# Side-chain edits in a minibinder against an Oxalobacteraceae copper chaperone

An exposed β-strand offers backbone hydrogen bonds to almost any strand that lines up beside it, so a binder must get its specificity from the side chains around the pairing. On this target, a copper chaperone from Oxalobacteraceae, the strand lay beside a helix, and the surrounding surface mixed alanine and leucine with polar and charged groups.

Target sequence: MKSETLTLASPLNEAGALQAAQLLNSMSGVSKVAITTAAGAIDVAFDENLTSVQELRTVLQKAGLRVKPLAHGEAGMCCGSCGG

Starting binder sequence: SSITMAVRRAGIYIYIFIKMEDGGDIRIILYRVKSREELEKAIREVRKQMPEEDFRKFLRLLNQ

In silico complex, binder last:
């Protein structure tokens, strides 16, 4: 059992958050979905033997939701630690 | 003290809706529980996520 936080490119409204939660919870291996709408944050608990964070992201993207990359690399390509 | 909470059971699913009245933010939590043991684990997890006052409200709503 593993937990990951997925961040969307934009906030959700209530209907979108419910849709995303139900979509993820319909997947095999997903046991908990928690969504904070203003932050666009999705916390998922899942069985890594049945699904993966990549599959979770793919399902959300196919549903029309933009999921941000989780790695520092995106921020590192901008001006943060690179100085310009 | 400024939250609105709704809890619904639908088969093996528990839906928790929390609206933060100060910012209008909404948190939706959905648990998939297939057994009594999983239900009890989910309740323990909910207890860790909120103050005792909110947890008591959650339990009242869950049992209605």
């Amino acid at each position: 059992m593993k937990s990951e936080t997925l961040t969307l490119a934009s906030p959700l409204n209530e209907a979108g958050a419910l849709q995303a939660a139900q979509l993820l919870n319909s997947m095999s291996g997903v046991s908990k979905v928690a969504i904070t709408t203003a932050a666009g944050a999705i916390d998922v608990a899942f069985d890594e033997n049945l699904t993966s964070v990549q599959e979770l992201r793919t399902v959300l993207q196919k549903a029309g939701l933009r999921v941000k990359p989780l790695a520092h690399g995106e921020a590192g390509m901008c001006c943060g630690s690179c100085g310009g | 003290s400024s939250i609105t909470m709704a809890v619904r059971r639908a088969g093996i699913y528990i839906y928790i809706f929390i609206k933060m009245e100060d910012g209008g933010d909404i948190r939706i939590i959905l648990y998939r529980v297939k057994s009594r043991e999983e239900l009890e684990k989910a309740i323990r997890e909910v207890r860790k996520q909120m103050p005792e006052e909110d947890f008591r409200k959650f339990l009242r709503l869950l049992n209605q």

In the starting model, the third strand of the 64-residue binder ran antiparallel to the target strand, with binder I26, R32 and the intervening I28 and L30 pairing along target residues S31 to T37. Binder Y13, Y15 and F17, on the second strand, leaned against the target helix. Every structure here, and every gain, loss or lack of change, was estimated by computation rather than measured. Each candidate was made from the best design so far, and its edits were carried forward only if it improved on that design.

1. The first candidate combined R27H and I29L on the third strand and was predicted to bind worse than the start. Histidine rested against target T36, which arginine had only grazed, and leucine took over the contact with target A34. Farther along, binder R32 lost its hydrogen bond to the backbone of target M27. The cost could not be assigned to either edit alone.

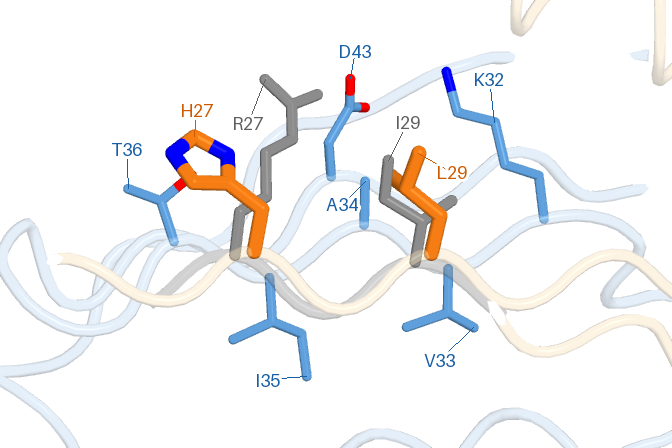
R27H and I29L beside target K32 to T36 and D43, with old side chains in gray, new ones in orange and target residues in blue. Only one of the repeated predictions is pictured each time, with dashes for its possible hydrogen bonds; the text goes by what most predictions agree on, which may be fewer bonds.

2. I29M, made alone, underperformed the start in silico. Methionine still lay against target A34, but the bond from binder R32 to the target M27 backbone disappeared again. Isoleucine is β-branched and favors an extended backbone, so it may have steadied the strand better than methionine or leucine.

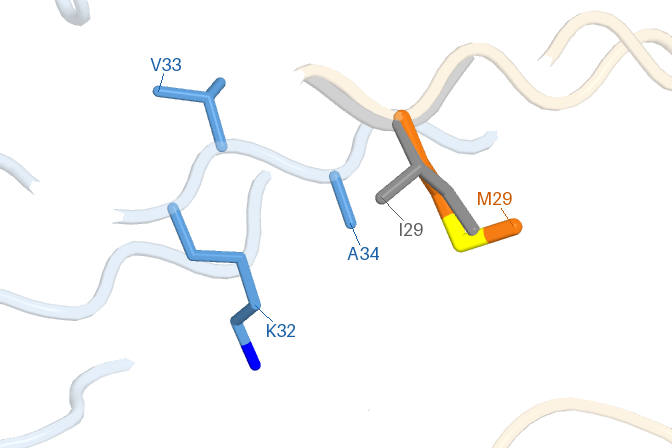
I29M near target K32, V33 and A34.

3. Y31E with R32L, near the end of the third strand, was computed to be strongly unfavorable. Binder Y31 had lain against target K32, while binder R32 had paired with target S31 and bonded to the M27 backbone. No reliable arrangement of the complex emerged, so there were no new contacts to interpret. Removing an aromatic surface and a side-chain donor together plausibly loosened this end.

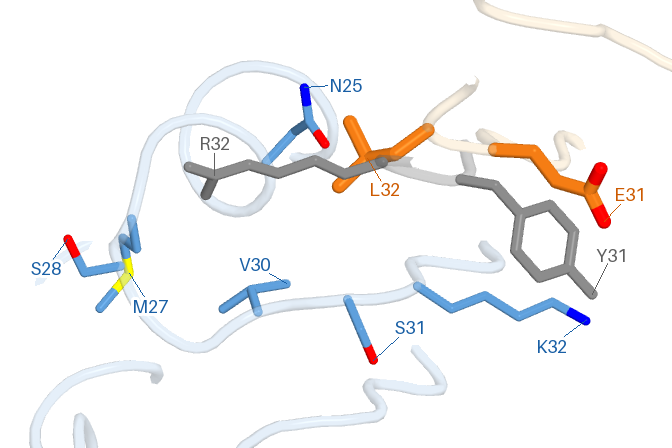
Y31E and R32L with target N25, M27, S31 and K32.

4. With R27M and L30P, the candidate came out far behind the start in the prediction, and the binder could not be placed with confidence. Binder R27 had made little contact, whereas L30 had nestled among target A21, Q22 and N25 and paired with V33. Proline lacks the amide hydrogen used in strand pairing, which made it the likelier cause, although it was not tested alone.

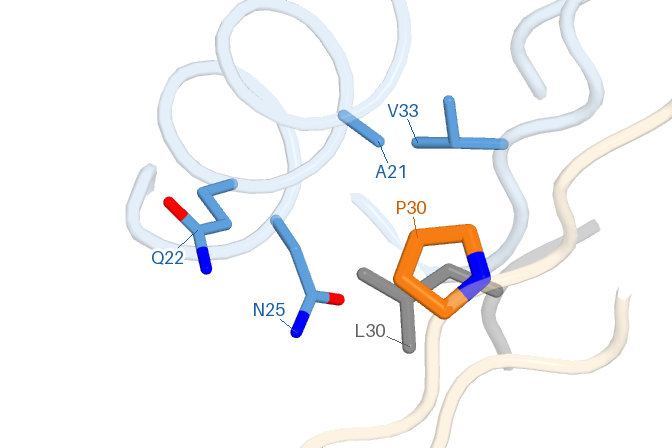
L30P with target A21, Q22, N25 and V33.

5. R32K improved predicted binding. The binder's new lysine kept the pairing with target S31 and hydrogen-bonded to the backbone of N25, M27 and V30, where the arginine side chain had bonded only to M27. Its compact ammonium group probably fitted the carbonyls at the end of the target helix better than a broad guanidinium did. Binder R27 also gained a hydrogen bond to target T36 and a salt bridge with D43, while binder Y13 left target N25. R32K was carried forward.

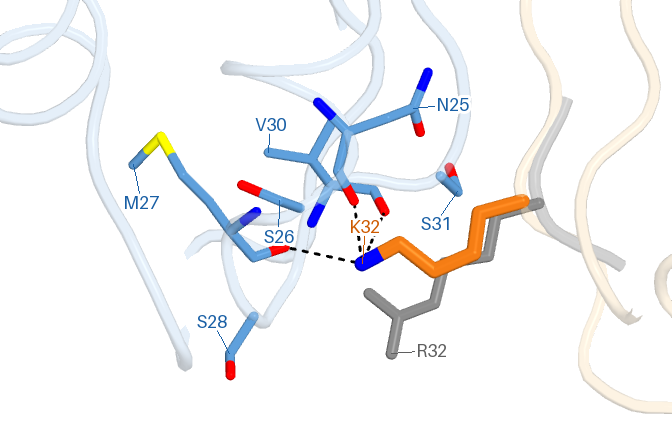
R32K beside target N25 to S28, V30 and S31.

6. D25S, at the beginning of the third strand, left predicted binding about the same as for the R32K design. Aspartate had touched target A38 and bonded to its backbone, while serine only skimmed T37 and A38. Binder Y13 returned to target N25. Either the peripheral bond was worth little or the regained contact offset it, and D25 stayed.

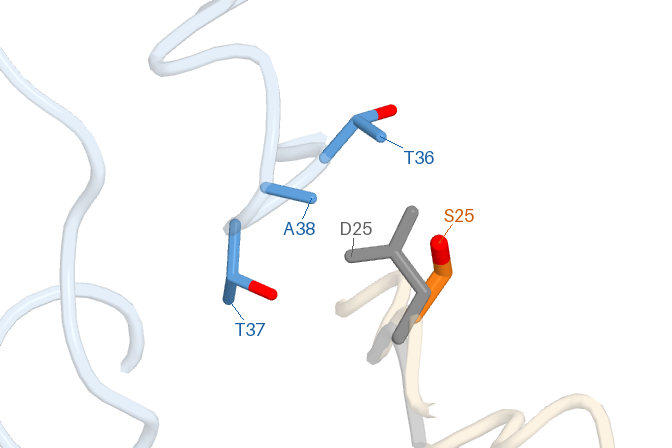
D25S near target T36, T37 and A38.

7. K41I, in the binder's first helix, was computed to be neutral. Neither residue made a lasting contact with the target, which probably explained why exchanging a charge for a hydrophobic group mattered so little.

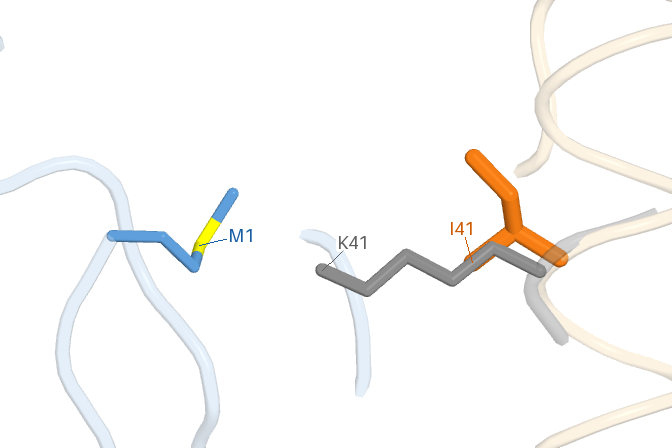
K41I with target M1.

8. Y15F together with K32N reduced predicted binding. Without its hydroxyl, binder residue 15 kept target L18 but lost Q22, including the hydrogen bond. The shorter, neutral asparagine bonded to target N25 and the V30 backbone but no longer reached M27. Among other shifts, binder R27 lost its salt bridge with target D43, and binder E45 gained one with target K32. Both edits removed polar contacts, so their shares of the loss remained uncertain.

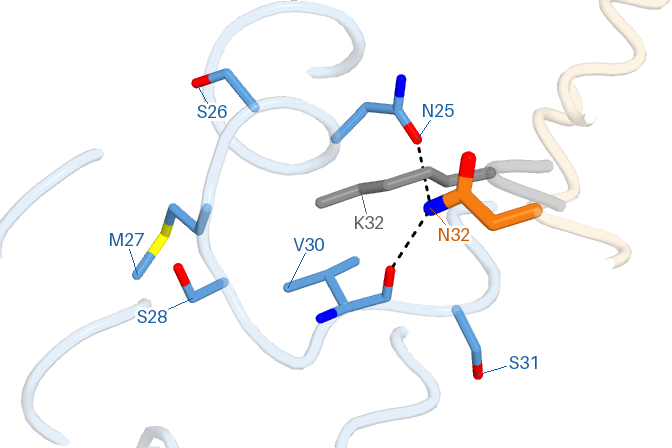
K32N beside target N25, M27, V30 and S31.

9. The L30M candidate was predicted to bind worse than the best design so far. Methionine met the same target residues, A21, Q22 and N25, and still paired with V33. A hydrogen bond from its backbone to target N25 was lost, while binder Y13 gained contact with that residue. These small differences explained little, though branched leucine may have filled the shallow site with less loss of flexibility.

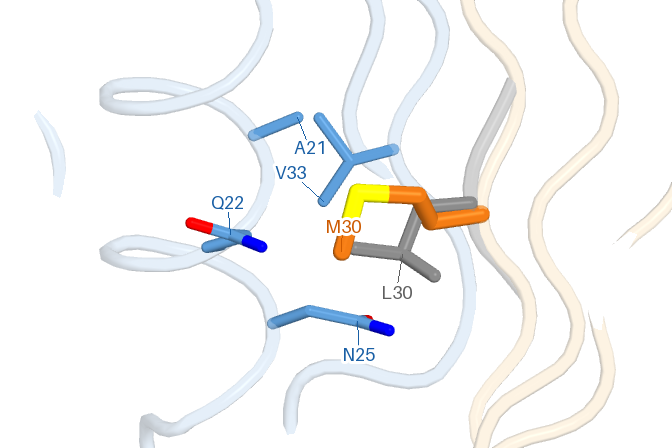
L30M among target A21, Q22, N25 and V33.

10. I26L and K32L together underperformed by a wide margin in silico. Leucine at binder position 26 reproduced the contacts with target E14 and T37. Leucine at 32 merely touched target N25, losing both the bonds to the N25, M27 and V30 backbone and the pairing with S31. Binder Y15 also left target L18 and Q22, as binder K19 formed a salt bridge with target E14. The contacts pointed toward K32L, since a hydrocarbon side chain cannot satisfy carbonyls, but I26L could have contributed.

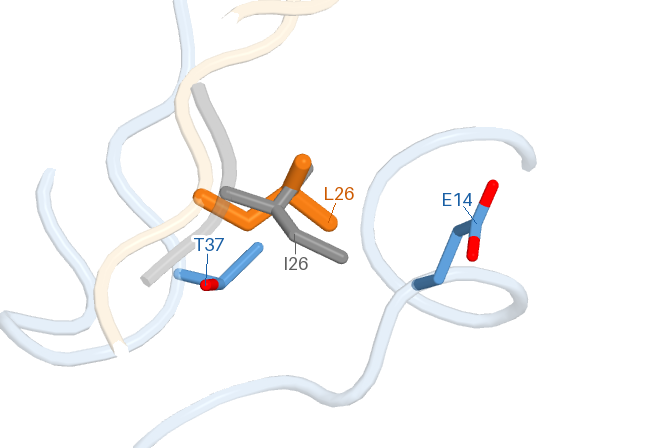
I26L beside target E14 and T37.

11. I28S with L30K came out behind in the prediction. Binder I28 had covered target A17 and L18 and paired with I35. In the new pose, the strand had slipped by two residues: S28 paired with target V33, as L30 once had, and K30 took over the pairing with S31 and the bonds to the N25, M27 and V30 backbone. This suggested that the carbonyl site attracted lysine, and that the two aliphatic side chains had helped set the register.

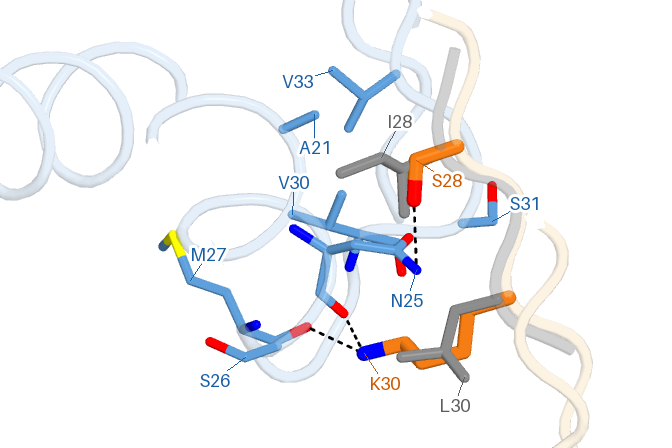
I28S and L30K near target A21, N25, M27, V30, S31 and V33, with the old binder laid onto the new pose.

12. After the charge reversal R27E, predicted binding was essentially unchanged. The hydrogen bond to target T36 and the salt bridge with D43 were gone, and glutamate only brushed the target strand. Surface salt bridges compete with water, which may be why this one counted for little.

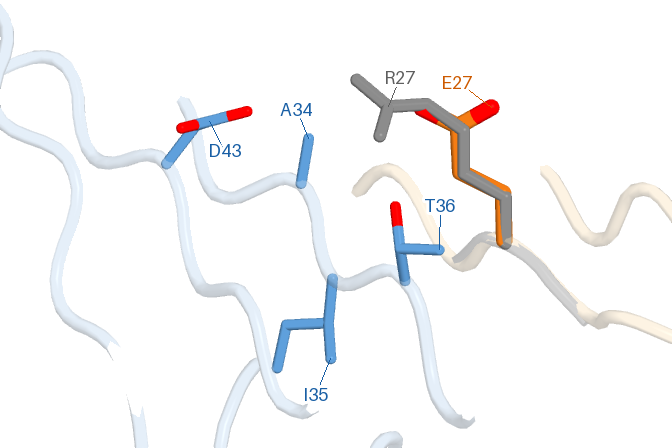
R27E near target A34, I35, T36 and D43.

13. R8K and R27K together came out level with the best design so far in the prediction. Position 8, on the binder's first strand, had no persistent target contact with either residue. Lysine at 27 kept the charge but lost the links to target T36 and D43, again suggesting that they were dispensable. Neither edit was kept.

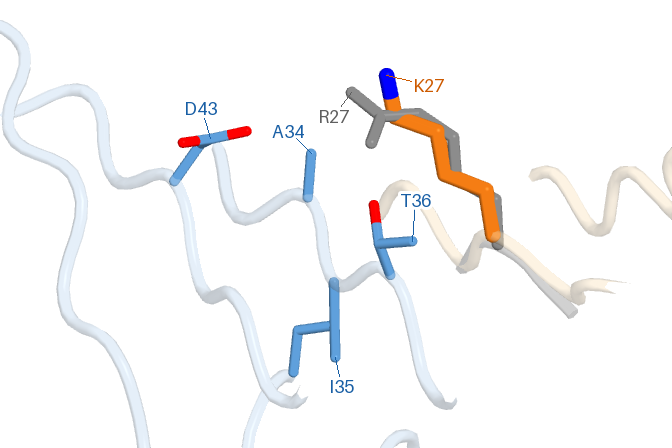
R27K near target A34, I35, T36 and D43.

14. Combining L30M with the reversion K32R was computed to be unfavorable. Methionine touched target N25 and V33 but left A21 and Q22. Arginine held the pairing with target S31 without making lysine's bonds to the N25, M27 and V30 backbone. New hydrogen bonds from binder Y13 and Y15 to target N25 evidently did not compensate. The result agreed with the separate comparisons in candidates 5 and 9.

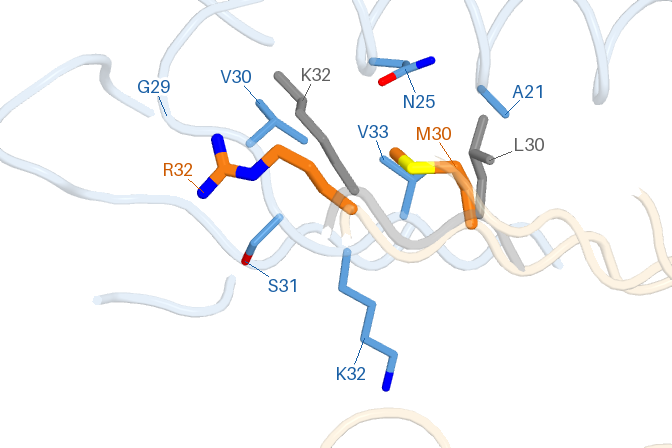
L30M and K32R with target A21, N25, V30, S31 and V33.

15. With E45D, in the first helix, the candidate outperformed the best design so far in silico. Glutamate had scarcely met target K32, whereas aspartate formed a salt bridge with it. Glutamate had managed that bridge in candidate 8, so reach was unlikely to be the issue; the shorter side chain may have held its carboxylate in place more steadily. E45D was carried forward alongside R32K.

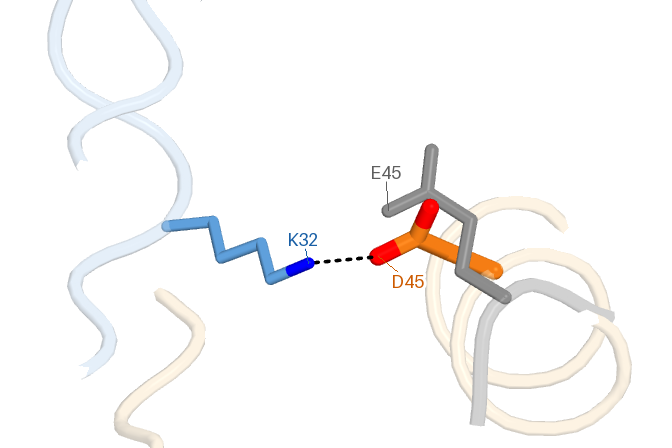
E45D with target K32.

16. Y31W and K32Q reduced predicted binding relative to the E45D design. Tryptophan lay against target K32, as tyrosine had. Glutamine preserved the pairing with target S31 but made none of the binder lysine's side-chain hydrogen bonds, the more evident explanation in a pair that was not separated. Binder Y15 again left the target helix while binder K19 bridged to target E14.

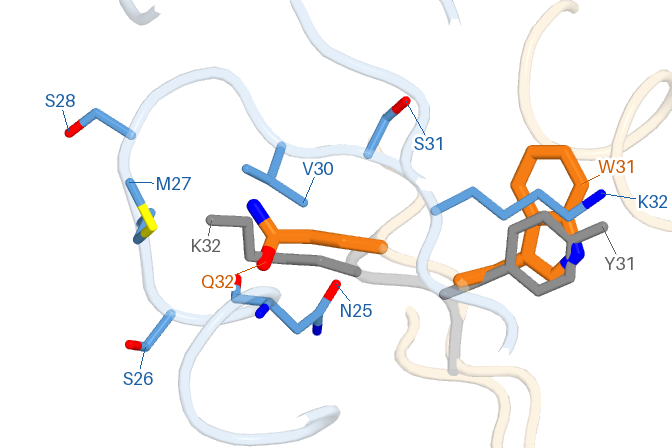
Y31W and K32Q beside target N25, M27, V30, S31 and K32.

17. Y15L, on the second strand, made no appreciable difference to predicted binding. Leucine retained the contact with target L18 and gave up Q22, while binder F17 moved from target L18 to E14. The tyrosine's hydrogen bond therefore seemed optional, which made K32N the more probable source of the loss in candidate 8. Y15 was retained.

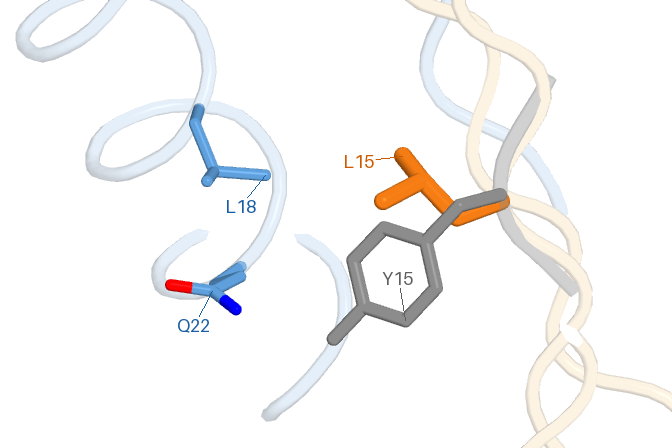
Y15L near target L18 and Q22.

18. V33A, at the end of the binder's third strand, and K57R, in its second helix, together came out ahead in the prediction, and both were kept. Neither position held a steady target contact before or after. Binder K19 gained the salt bridge with target E14, and binder Y15 let go of target L18 and Q22. The same exchange had appeared in candidates 10 and 16, which both fell behind, so the contacts did not explain the gain.

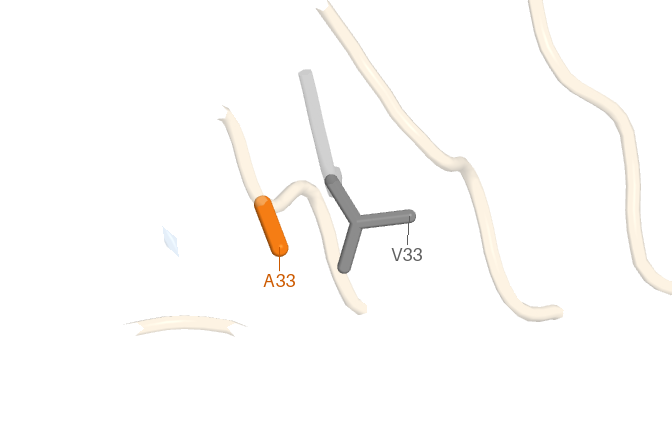
V33A on the binder, with no target residue close enough to be drawn.

The best design overall was candidate 18, carrying R32K, V33A, E45D and K57R. It was predicted to bind far better than the start, and its interface was modelled with confidence.

Final binder sequence: SSITMAVRRAGIYIYIFIKMEDGGDIRIILYKAKSREELEKAIRDVRKQMPEEDFRRFLRLLNQ

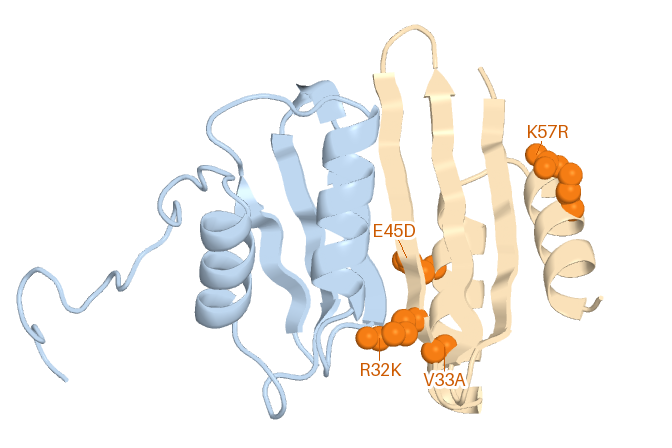
The whole final complex, with the target in pale blue, the binder in pale orange and the side chains that differ from the start as orange spheres.

Taken together, the predictions favored a binder strand whose positions 26, 28, 30 and 32 paired with target T37, I35, V33 and S31. Aliphatic side chains lined the side facing the target helix: isoleucine at 26 against E14, isoleucine at 28 over A17 and L18, and leucine, in preference to methionine, at 30 among A21, Q22 and N25. The clearest preference was for lysine at binder position 32, donating hydrogen bonds to the backbone where the target helix turned into a loop. Every design with arginine, asparagine, glutamine or leucine there lost its comparison, although only arginine was compared with lysine in isolation.

On the other face, the predictions favored isoleucine at binder position 29 over target A34, with tyrosine at 31 and aspartate at 45 beside target K32. Binder F17 and K19 met target L18 and E14 in the final model but were never edited, while binder positions 15, 25, 27 and 41 tolerated at least some substitution. The changes to avoid, judging partly from paired edits, were proline within the pairing strand, polar residues at binder positions 28 and 30, and replacement of the lysine at 32, especially by a hydrophobic side chain.